A binder for this site must cover a mixed surface, where aromatic and aliphatic side chains on helices lie among charged groups and beside a strand with backbone hydrogen bonds to offer. The chemical problem is to bury the nonpolar parts without stranding polar groups away from water. The target is an archaeal NYN domain-containing protein, possibly a single domain of it, and the binder is an 85-residue minibinder. All structures and changes in binding described here come from computation, not measurement.

Target sequence: MFPGSTLLENLSRYYIGISYLRKVPSNWFEVIQKIRSSKKDIYILQLINLSSFYSFRQLLFSIYNVLSSFEYGFSRLKNPSNELLLVVSGEDQFSRAVERCGVEVGSEAILVLATKDLKSFYETISDLSQRFGGLLYITPPYLDKSMSKAEKQAIENGALIYL

Starting binder: SLKELFSEFFSSFDDLFEKISSSSSSSSSSPGFIFISISDEELDSKMSPFELMRLAAKKYGKDSELVKKFKKEFKEFLDDYYEEN

A model of the two together, with the target as the first chain:
């Protein structure tokens, strides 16, 4: 039996929230930066352009890869929120990751929040809901039995980024 | 085998998806978030082939035969496990 962590075991170490931001408001950067700076217990707080990735499965696998990389010391960046853009995009440079997967005002996005503390998790969700107003929605997750060639490549890229 | 480890890892998405779907949709003051929450009694000790692959790459080099085998088998796993659409 080899040591390591499973998907579920890794994710269970964090409180993870995923939300759909129907329309990225013009003040999105200010809101995100203010929340990140005001709460020390936020591990991931990131917006990802909805059109930049292929599936909920890819997103979850990307979150796993970021969290695992920081736990085992394989991360390329100091900030897990920025690392998430690297993994989702498959880029090896953060500026290119932002170009491919960063949000644009007026477009759709996915918001990812991860904290280690439940109180901080709910406080942050409340703050995000107040500041974004009614722009945050639940999007039902869907897990396809099949995988396109593009999604397979994205999954492979996420697995191999740290080699 | 690596194929079995990959299969066990990726089958966890089905389990996670079912938990997310079944825990859904309490609309009371909902902020519009899907929460991923796993209780301690649900945790199972399982190998992660990706952490093994990364440790092997660090220890033996990214071009070692072991790491090359991991890469090849993962690509084959994805092709075999998921139908292409």
């Amino acid at each position: 039996m080899f040591p390591g962590s499973t998907l579920l075991e890794n994710l269970s170490r964090y409180y993870i929230g995923i939300s759909y931001l129907r329309k990225v408001p013009s003040n999105w950067f200010e809101v995100i930066q203010k929340i990140r700076s005001s709460k020390k217990d936020i591990y991931i707080l990131q917006l990802i352009n909805l059109s930049s990735f292929y599936s909920f499965r890819q997103l979850l696998f990307s979150i796993y890869n970021v969290l695992s990389s920081f736990e085992y010391g394989f991360s390329r960046l100091k900030n897990p929120s920025n690392e998430l853009l690297l993994v989702v995009s498959g880029e090896d440079q953060f500026s290119r990751a932002v170009e491919r997967c960063g949000v644009e005002v007026g477009s759709e996005a996915i918001l990812v929040l991860a904290t280690k503390d439940l109180k901080s998790f709910y406080e942050t969700i409340s703050d995000l809901s107040q500041r974004f107003g009614g722009l945050l929605y639940i999007t039902p997750p869907y897990l396809d039995k099949s995988m396109s060639k593009a999604e397979k490549q994205a999954i492979e890229n996420g697995a191999l980024i740290y080699l | 085998s690596l194929k079995e480890l990959f299969s066990e890892f990726f089958s966890s998405f089905d389990d996670l998806f079912e938990k997310i779907s079944s825990s859904s949709s309490s609309s009371s003051s909902s902020p519009g978030f899907i929460f991923i929450s796993i209780s301690d009694e649900e945790l199972d000790s399982k190998m992660s082939p990706f952490e093994l692959m990364r440790l092997a790459a660090k220890k033996y080099g990214k071009d070692s035969e072991l790491v090359k085998k991991f890469k090849k088998e993962f690509k084959e796993f994805l092709d075999d496990y998921y139908e292409e659409n």

Each trial applies replacements to the parent, the best design so far, and is compared with it.

Trial 1 is D40K/K71V. In the binder, Asp40 on helix 2 has no steady contact, and Lys71 on helix 3 lies against target Leu163. The pair is predicted to be advantageous and becomes the parent. Lys40 only grazes target Ser12, while Val71 meets target Leu160 and binder Val67 takes up Leu163. Valine plausibly suits these leucines better than a charged lysine, although neither replacement is tested alone.

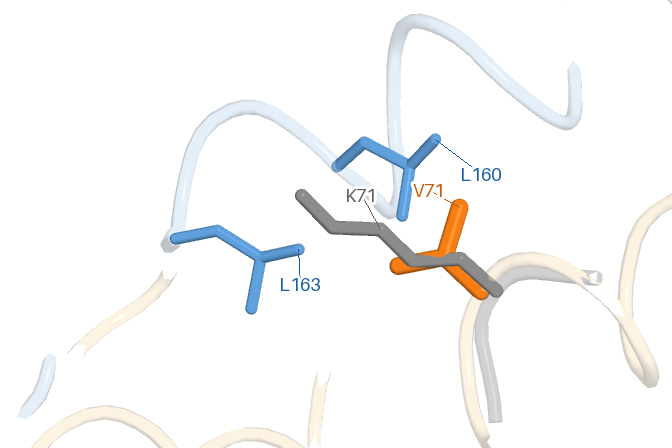
K71V beside target Leu160 and Leu163, with the old side chain gray, the new one orange and target residues blue. Dashes in these pictures mark polar contacts in a single prediction; only those that persist from model to model count as bonds in the text.

Trial 2, F17M/F33Q, exchanges two binder aromatics. Phe17 on helix 1 touches target Phe56, Pro141, Tyr142 and Leu143; Phe33, in a loop, covers a patch including target Ile18, Ile125 and Leu136. The prediction is essentially unchanged, and the parent stays. Met17 keeps target Phe56 and Leu143 and adds Arg57 and Leu60, whereas Gln33 makes only glancing contacts. Neither ring appears essential.

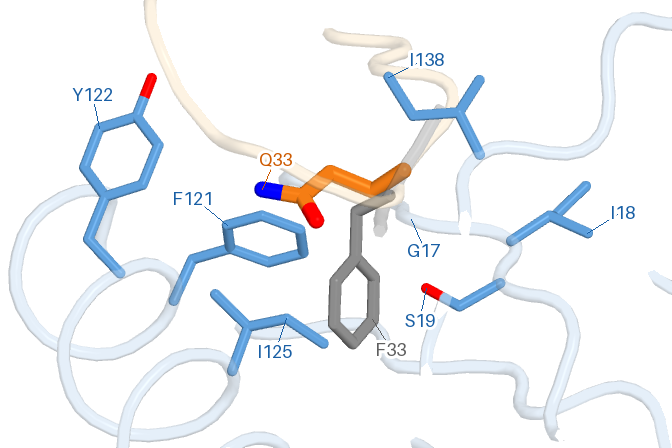
F33Q with target Ile18, Ser19, Phe121, Ile125 and Ile138.

In trial 3, S12A/E51L, binder Ser12 on helix 1 starts out brushing target Leu7, and Glu51 on helix 2 hydrogen-bonds to target Tyr64 and Ser68 while resting on Tyr72. The variant ranks level with the parent and is set aside. Ala12 has no steady partner, and Leu51 retains only target Tyr72. The glutamate's hydrogen bonds may be worth little, since water can make similar ones.

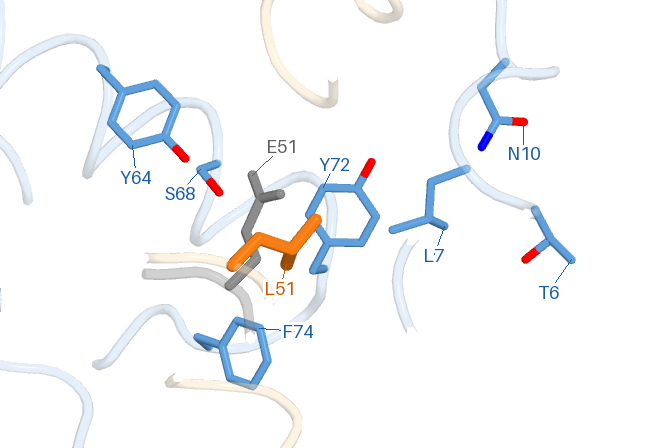
E51L with target Tyr64, Ser68 and Tyr72.

Trial 4, K19E, reverses a charge on binder helix 1, where Lys19 has no lasting target contact. It is predicted to be tolerated, without displacing the parent. Glu19 is equally unengaged, which probably explains the indifference to charge.

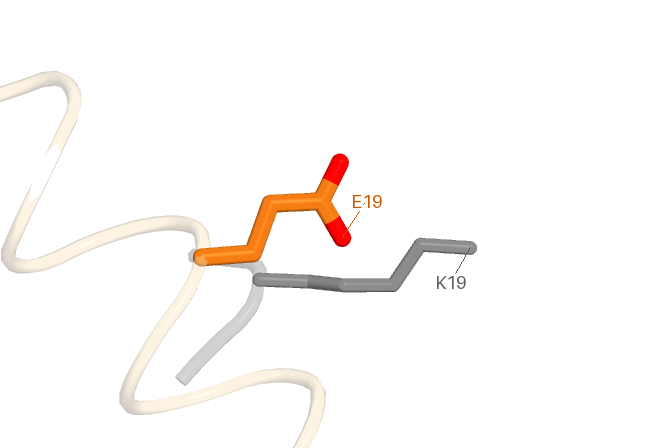
K19E, with the old binder laid onto the new pose and no target residue close enough to draw.

Trial 5 combines P31T/F33V in the binder loop, where Pro31 skims target Ser129 and Phe33 covers the patch around target Ile125. Predicted binding holds steady, so the parent is retained. Thr31 lightly touches target Ile125 and Leu135, and Val33 reaches just Gly17 and Ile125. New contacts from binder Ser24 and Ile34 to target Tyr137 may offset the smaller side chain.

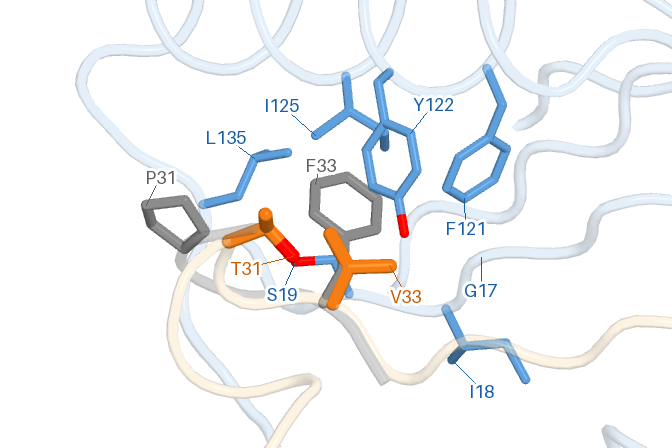
P31T/F33V with target Gly17, Ile125 and Leu135.

Trial 6 is F35E/E83N. Phe35, on the binder's strand, sits against target Phe121, Tyr122 and Ile125, and Glu83 on helix 3 shares a backbone hydrogen bond with target Met147. Neither design comes out ahead in the prediction, and the parent remains. Glu35 loses target Ile125 but stays on both rings and hydrogen-bonds to Tyr122, perhaps in compensation. Asn83 preserves the backbone bond, which needs no particular side chain.

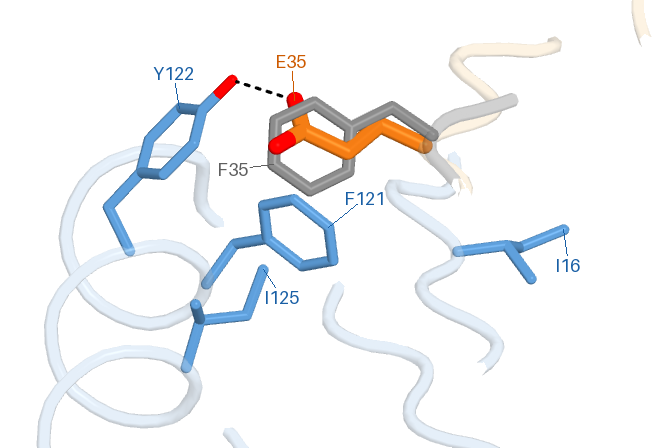
F35E with target Phe121, Tyr122 and Ile125.

Trial 7, I38N, alters a binder strand residue that contacts target Leu8, Leu11 and Ser12. The replacement is predicted to be tolerated but is not adopted. Asn38 lies against target Tyr15 instead, and binder Ile36 gains target Ile18 and Leu60, so neighboring packing may make up the loss.

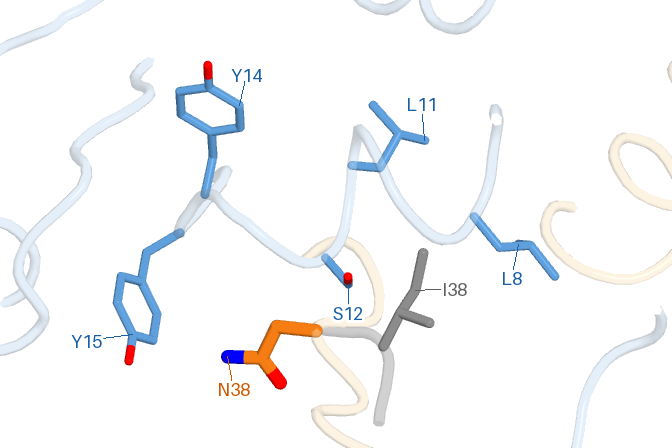
I38N with target Leu8, Leu11, Ser12 and Tyr15.

Trial 8, F17S, removes the binder ring that spans target Phe56 and Pro141 to Leu143. The rank is much the same, leaving the parent in place. Ser17 touches only target Phe56, and the pose shifts, bringing binder Phe10 onto target Arg57 and Ile155. The interface apparently can redistribute its packing.

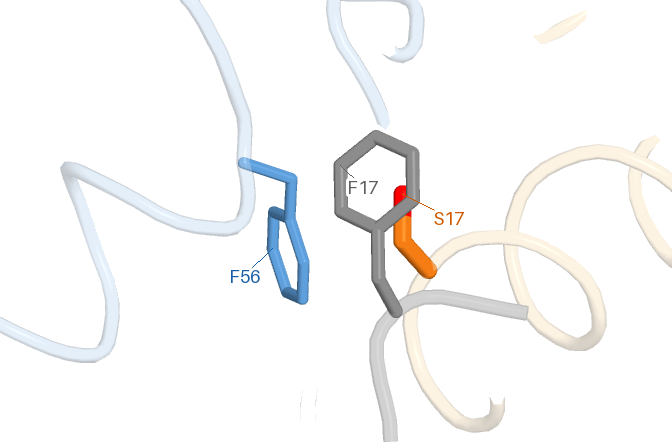
F17S beside target Phe56, with the old binder laid onto the new pose.

Trial 9 is S21G/S45Q. Binder Ser21 on helix 1 hydrogen-bonds to the backbone of target Pro141, and Ser45 on helix 2 just reaches target Glu9. The pair is predicted to be neutral and is not kept. Gly21 merely brushes the proline, and Gln45 finds no steady partner, suggesting that both serines are peripheral.

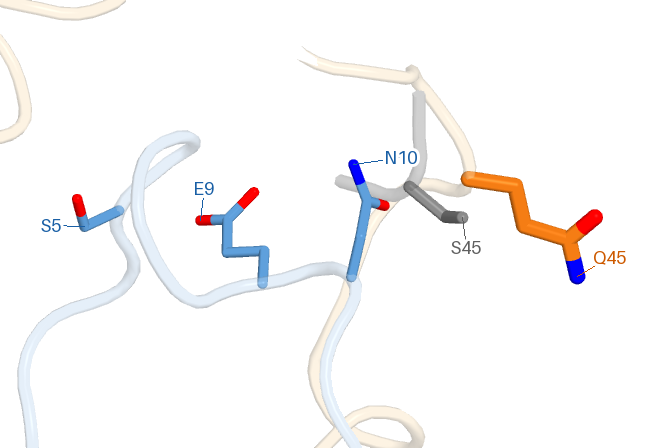
S45Q with target Ser5, Glu9 and Asn10.

Trial 10, S21L, puts a nonpolar side chain in place of the binder serine bonded to target Pro141. The variant is an equivalent predicted binder, and the parent stands. Leu21 hardly reaches target Leu143, so it probably buries little surface, and the hydrogen bond again seems dispensable.

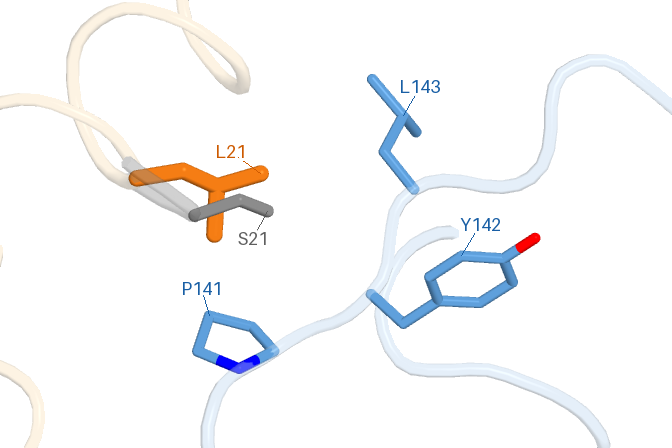
S21L with target Pro141, Tyr142 and Leu143.

Trial 11 is E51Q/Y82M. Binder Glu51 engages target Tyr64, Ser68 and Tyr72, while Tyr82 on helix 3 contacts target Arg57 and Met147 and hydrogen-bonds through its backbone to Lys152. The variant ranks alongside the parent and goes no further. In a shifted pose, Gln51 rests on target Phe74, and Met82 on target Met147 and Lys152. Alternative packing may balance the lost hydrogen bonds.

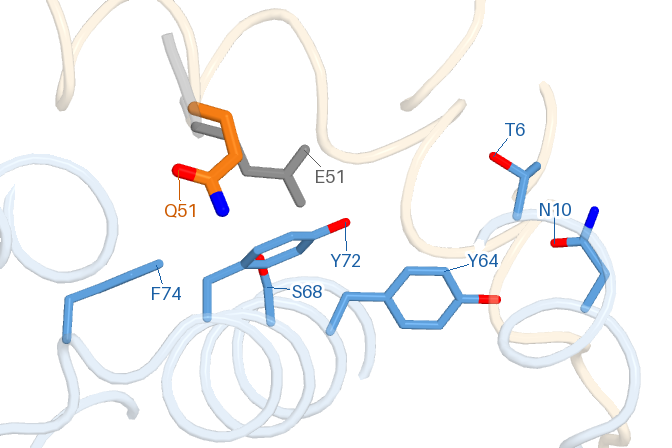
E51Q with target Tyr64, Ser68, Tyr72 and Phe74.

Trial 12, S45E, introduces an acid where binder Ser45 grazes target Glu9. Predicted binding scarcely changes, and the parent is kept. Glu45 makes no steady contact, so it presumably avoids repulsion by facing solvent.

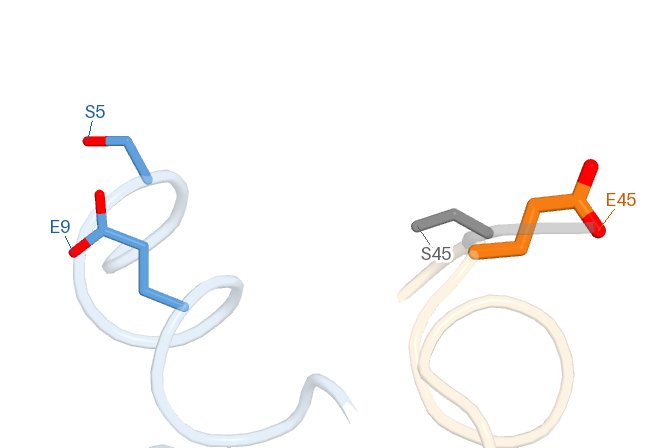
S45E with target Ser5 and Glu9.

Trial 13, L16W/F50W, enlarges two binder residues: Leu16 on helix 1, which touches target Leu8, and Phe50 on helix 2, which touches target Phe61 and Ala159. The pair is predicted to be damaging and is discarded. Trp16 reaches target Leu60 and Tyr64, while Trp50 keeps Ala159 but loses Phe61. Hydrogen bonds from binder Ser48 and Glu51 also disappear, though those of Glu51 were expendable earlier. The bulky indoles may disturb the fit between the helices, but either could be responsible.

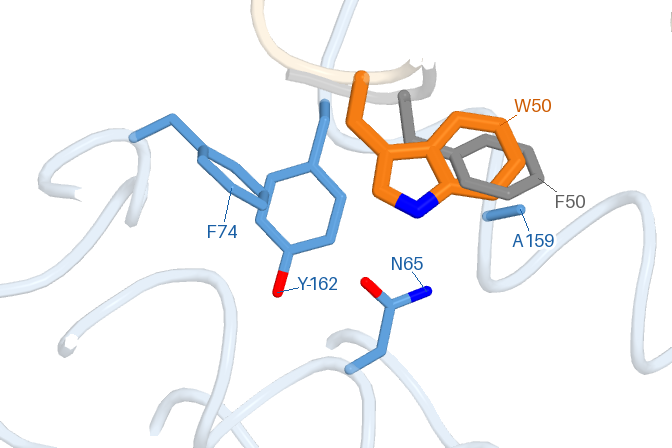
F50W with target Asn65, Phe74, Ala159 and Tyr162, the old binder laid onto the new pose.

Trial 14 is F17Y/L43V. Binder Phe17 lies between target Phe56 and the Pro141 region, and Leu43 on helix 2 contacts target Leu8 and Glu9. The prediction shows no real difference, so the parent continues. Tyr17 keeps target Phe56 and hydrogen-bonds to the side chain and backbone of Asp144, while Val43 loses steady contact. These effects could cancel, or both could be small.

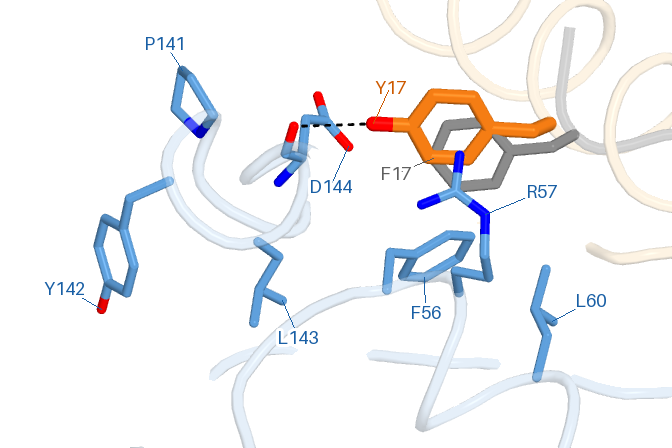
F17Y with target Phe56, Pro141, Leu143 and Asp144.

Trial 15, E51I, returns to the binder glutamate that bonds to target Tyr64 and Ser68 and leans on Tyr72. This variant is predicted to bind better and becomes the parent. Ile51 keeps only target Tyr72, but the pose shifts: binder Phe10 gains target Ile155, Leu's aromatic neighbors aside, and binder Phe13 and Asp14 engage target Tyr64 and Arg57, respectively. Losing the charge is unlikely to be the whole explanation, because the leucine and glutamine variants, each with a second replacement, brought no gain. Isoleucine's branched shape may favor the new seating, but the contacts do not settle this.

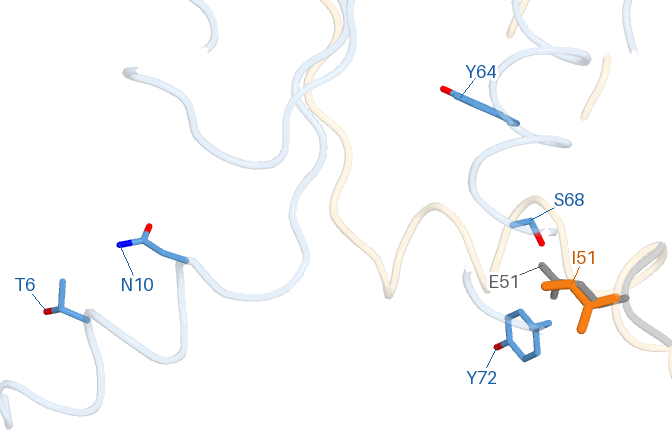
E51I with target Tyr64, Ser68 and Tyr72.

Trial 16 is F13I/M47S. Binder Phe13 on helix 1 nestles among target Arg57, Leu60, Phe61 and Tyr64, and Met47 on helix 2 now spans target Phe61, Tyr64, Asn65 and Ser68. The pair is predicted to be tolerated but is not carried forward. Ile13 retains its partners except Phe61, and Ser47 only brushes Tyr64 and Ser68. An aliphatic residue seems sufficient at binder position 13.

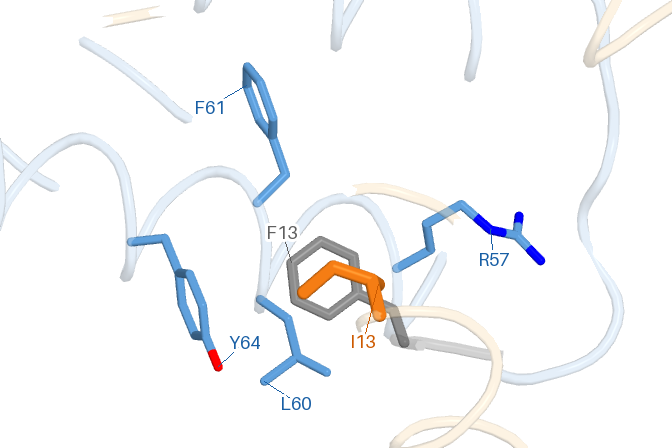
F13I with target Arg57, Leu60, Phe61 and Tyr64.

Trial 17, F13L/F33Y, changes binder Phe13, in that same pocket, and Phe33, which touches target Gly17, Ser19, Leu111, Ile125 and Leu136. The variant comes out ahead in the prediction and becomes the parent. Leu13 preserves the phenylalanine's partners, including target Phe61, and Tyr33 settles against target Ser19, Phe121 and Ile125. Leucine may fit more comfortably, or tyrosine may suit a partly exposed patch; the trial cannot separate the two.

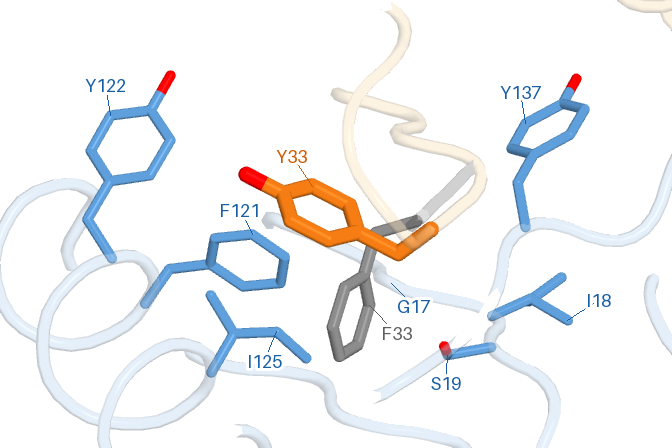
F33Y with target Ser19, Phe121 and Ile125.

Trial 18 is I38E/M47Q. Binder Ile38 now pairs its backbone with target Tyr14 and packs against Tyr14 and Tyr64, while Met47 contacts target Tyr64, Asn65 and Ser68. The result is a poorer predicted binder and is dropped. The pose moves, Glu38 loses steady contact, and Gln47 only skims target Met1 and Phe2. A charge beside the tyrosines may disrupt strand pairing. Asn38 and Ser47 were tolerated in earlier parents, however, so polarity alone is an incomplete explanation, and neither replacement is isolated.

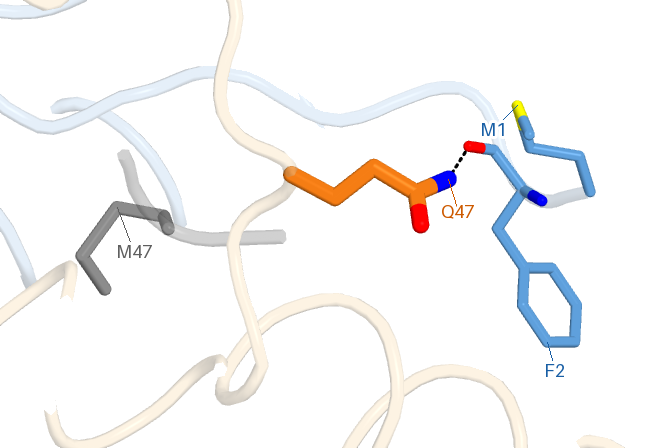
M47Q with target Met1 and Phe2, the old binder laid onto the new pose.

The best design comes from trial 17 and carries F13L/F33Y/D40K/E51I/K71V. It ranks far higher than the starting binder, with a confidently predicted interface.

Final binder: SLKELFSEFFSSLDDLFEKISSSSSSSSSSPGYIFISISKEELDSKMSPFILMRLAAKKYGKDSELVKKFVKEFKEFLDDYYEEN

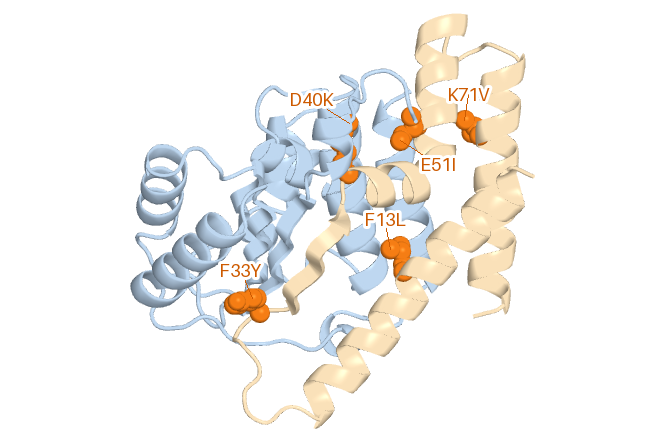
The final complex, with the target pale blue, the binder pale orange and side chains that differ from the start as orange spheres.

For this target, the predictions favor nonpolar helical packing alongside a paired strand. Binder Phe9, Leu13 and Phe50 gather around target Phe61, with the first two also touching Tyr64; leucine is large enough at position 13. Binder Ile34, Ile36 and Ile38 pair their backbones with target Ile18, Ile16 and Tyr14, and Tyr33 and Phe35 cover target Phe121, although aromatics there seem optional. Isoleucine at binder position 51, against target Tyr72, is the one replacement predicted to help on its own. Valine at binder position 71, beside target Leu160, and lysine at 40 are favored as a pair.

Charged binder residues complete the modelled interface: Asp14, Lys75 and Asp79 form salt bridges with target Arg57, Glu156 and Lys152, and Arg54 hydrogen-bonds to target Asn65, though none is varied here. Binder positions 17, 19, 21 and 45 accept varied chemistry with little predicted effect. The predictions argue against tryptophans together at binder positions 16 and 50, and against combining Glu38 with Gln47 where the binder closes around target Tyr14 and Tyr64.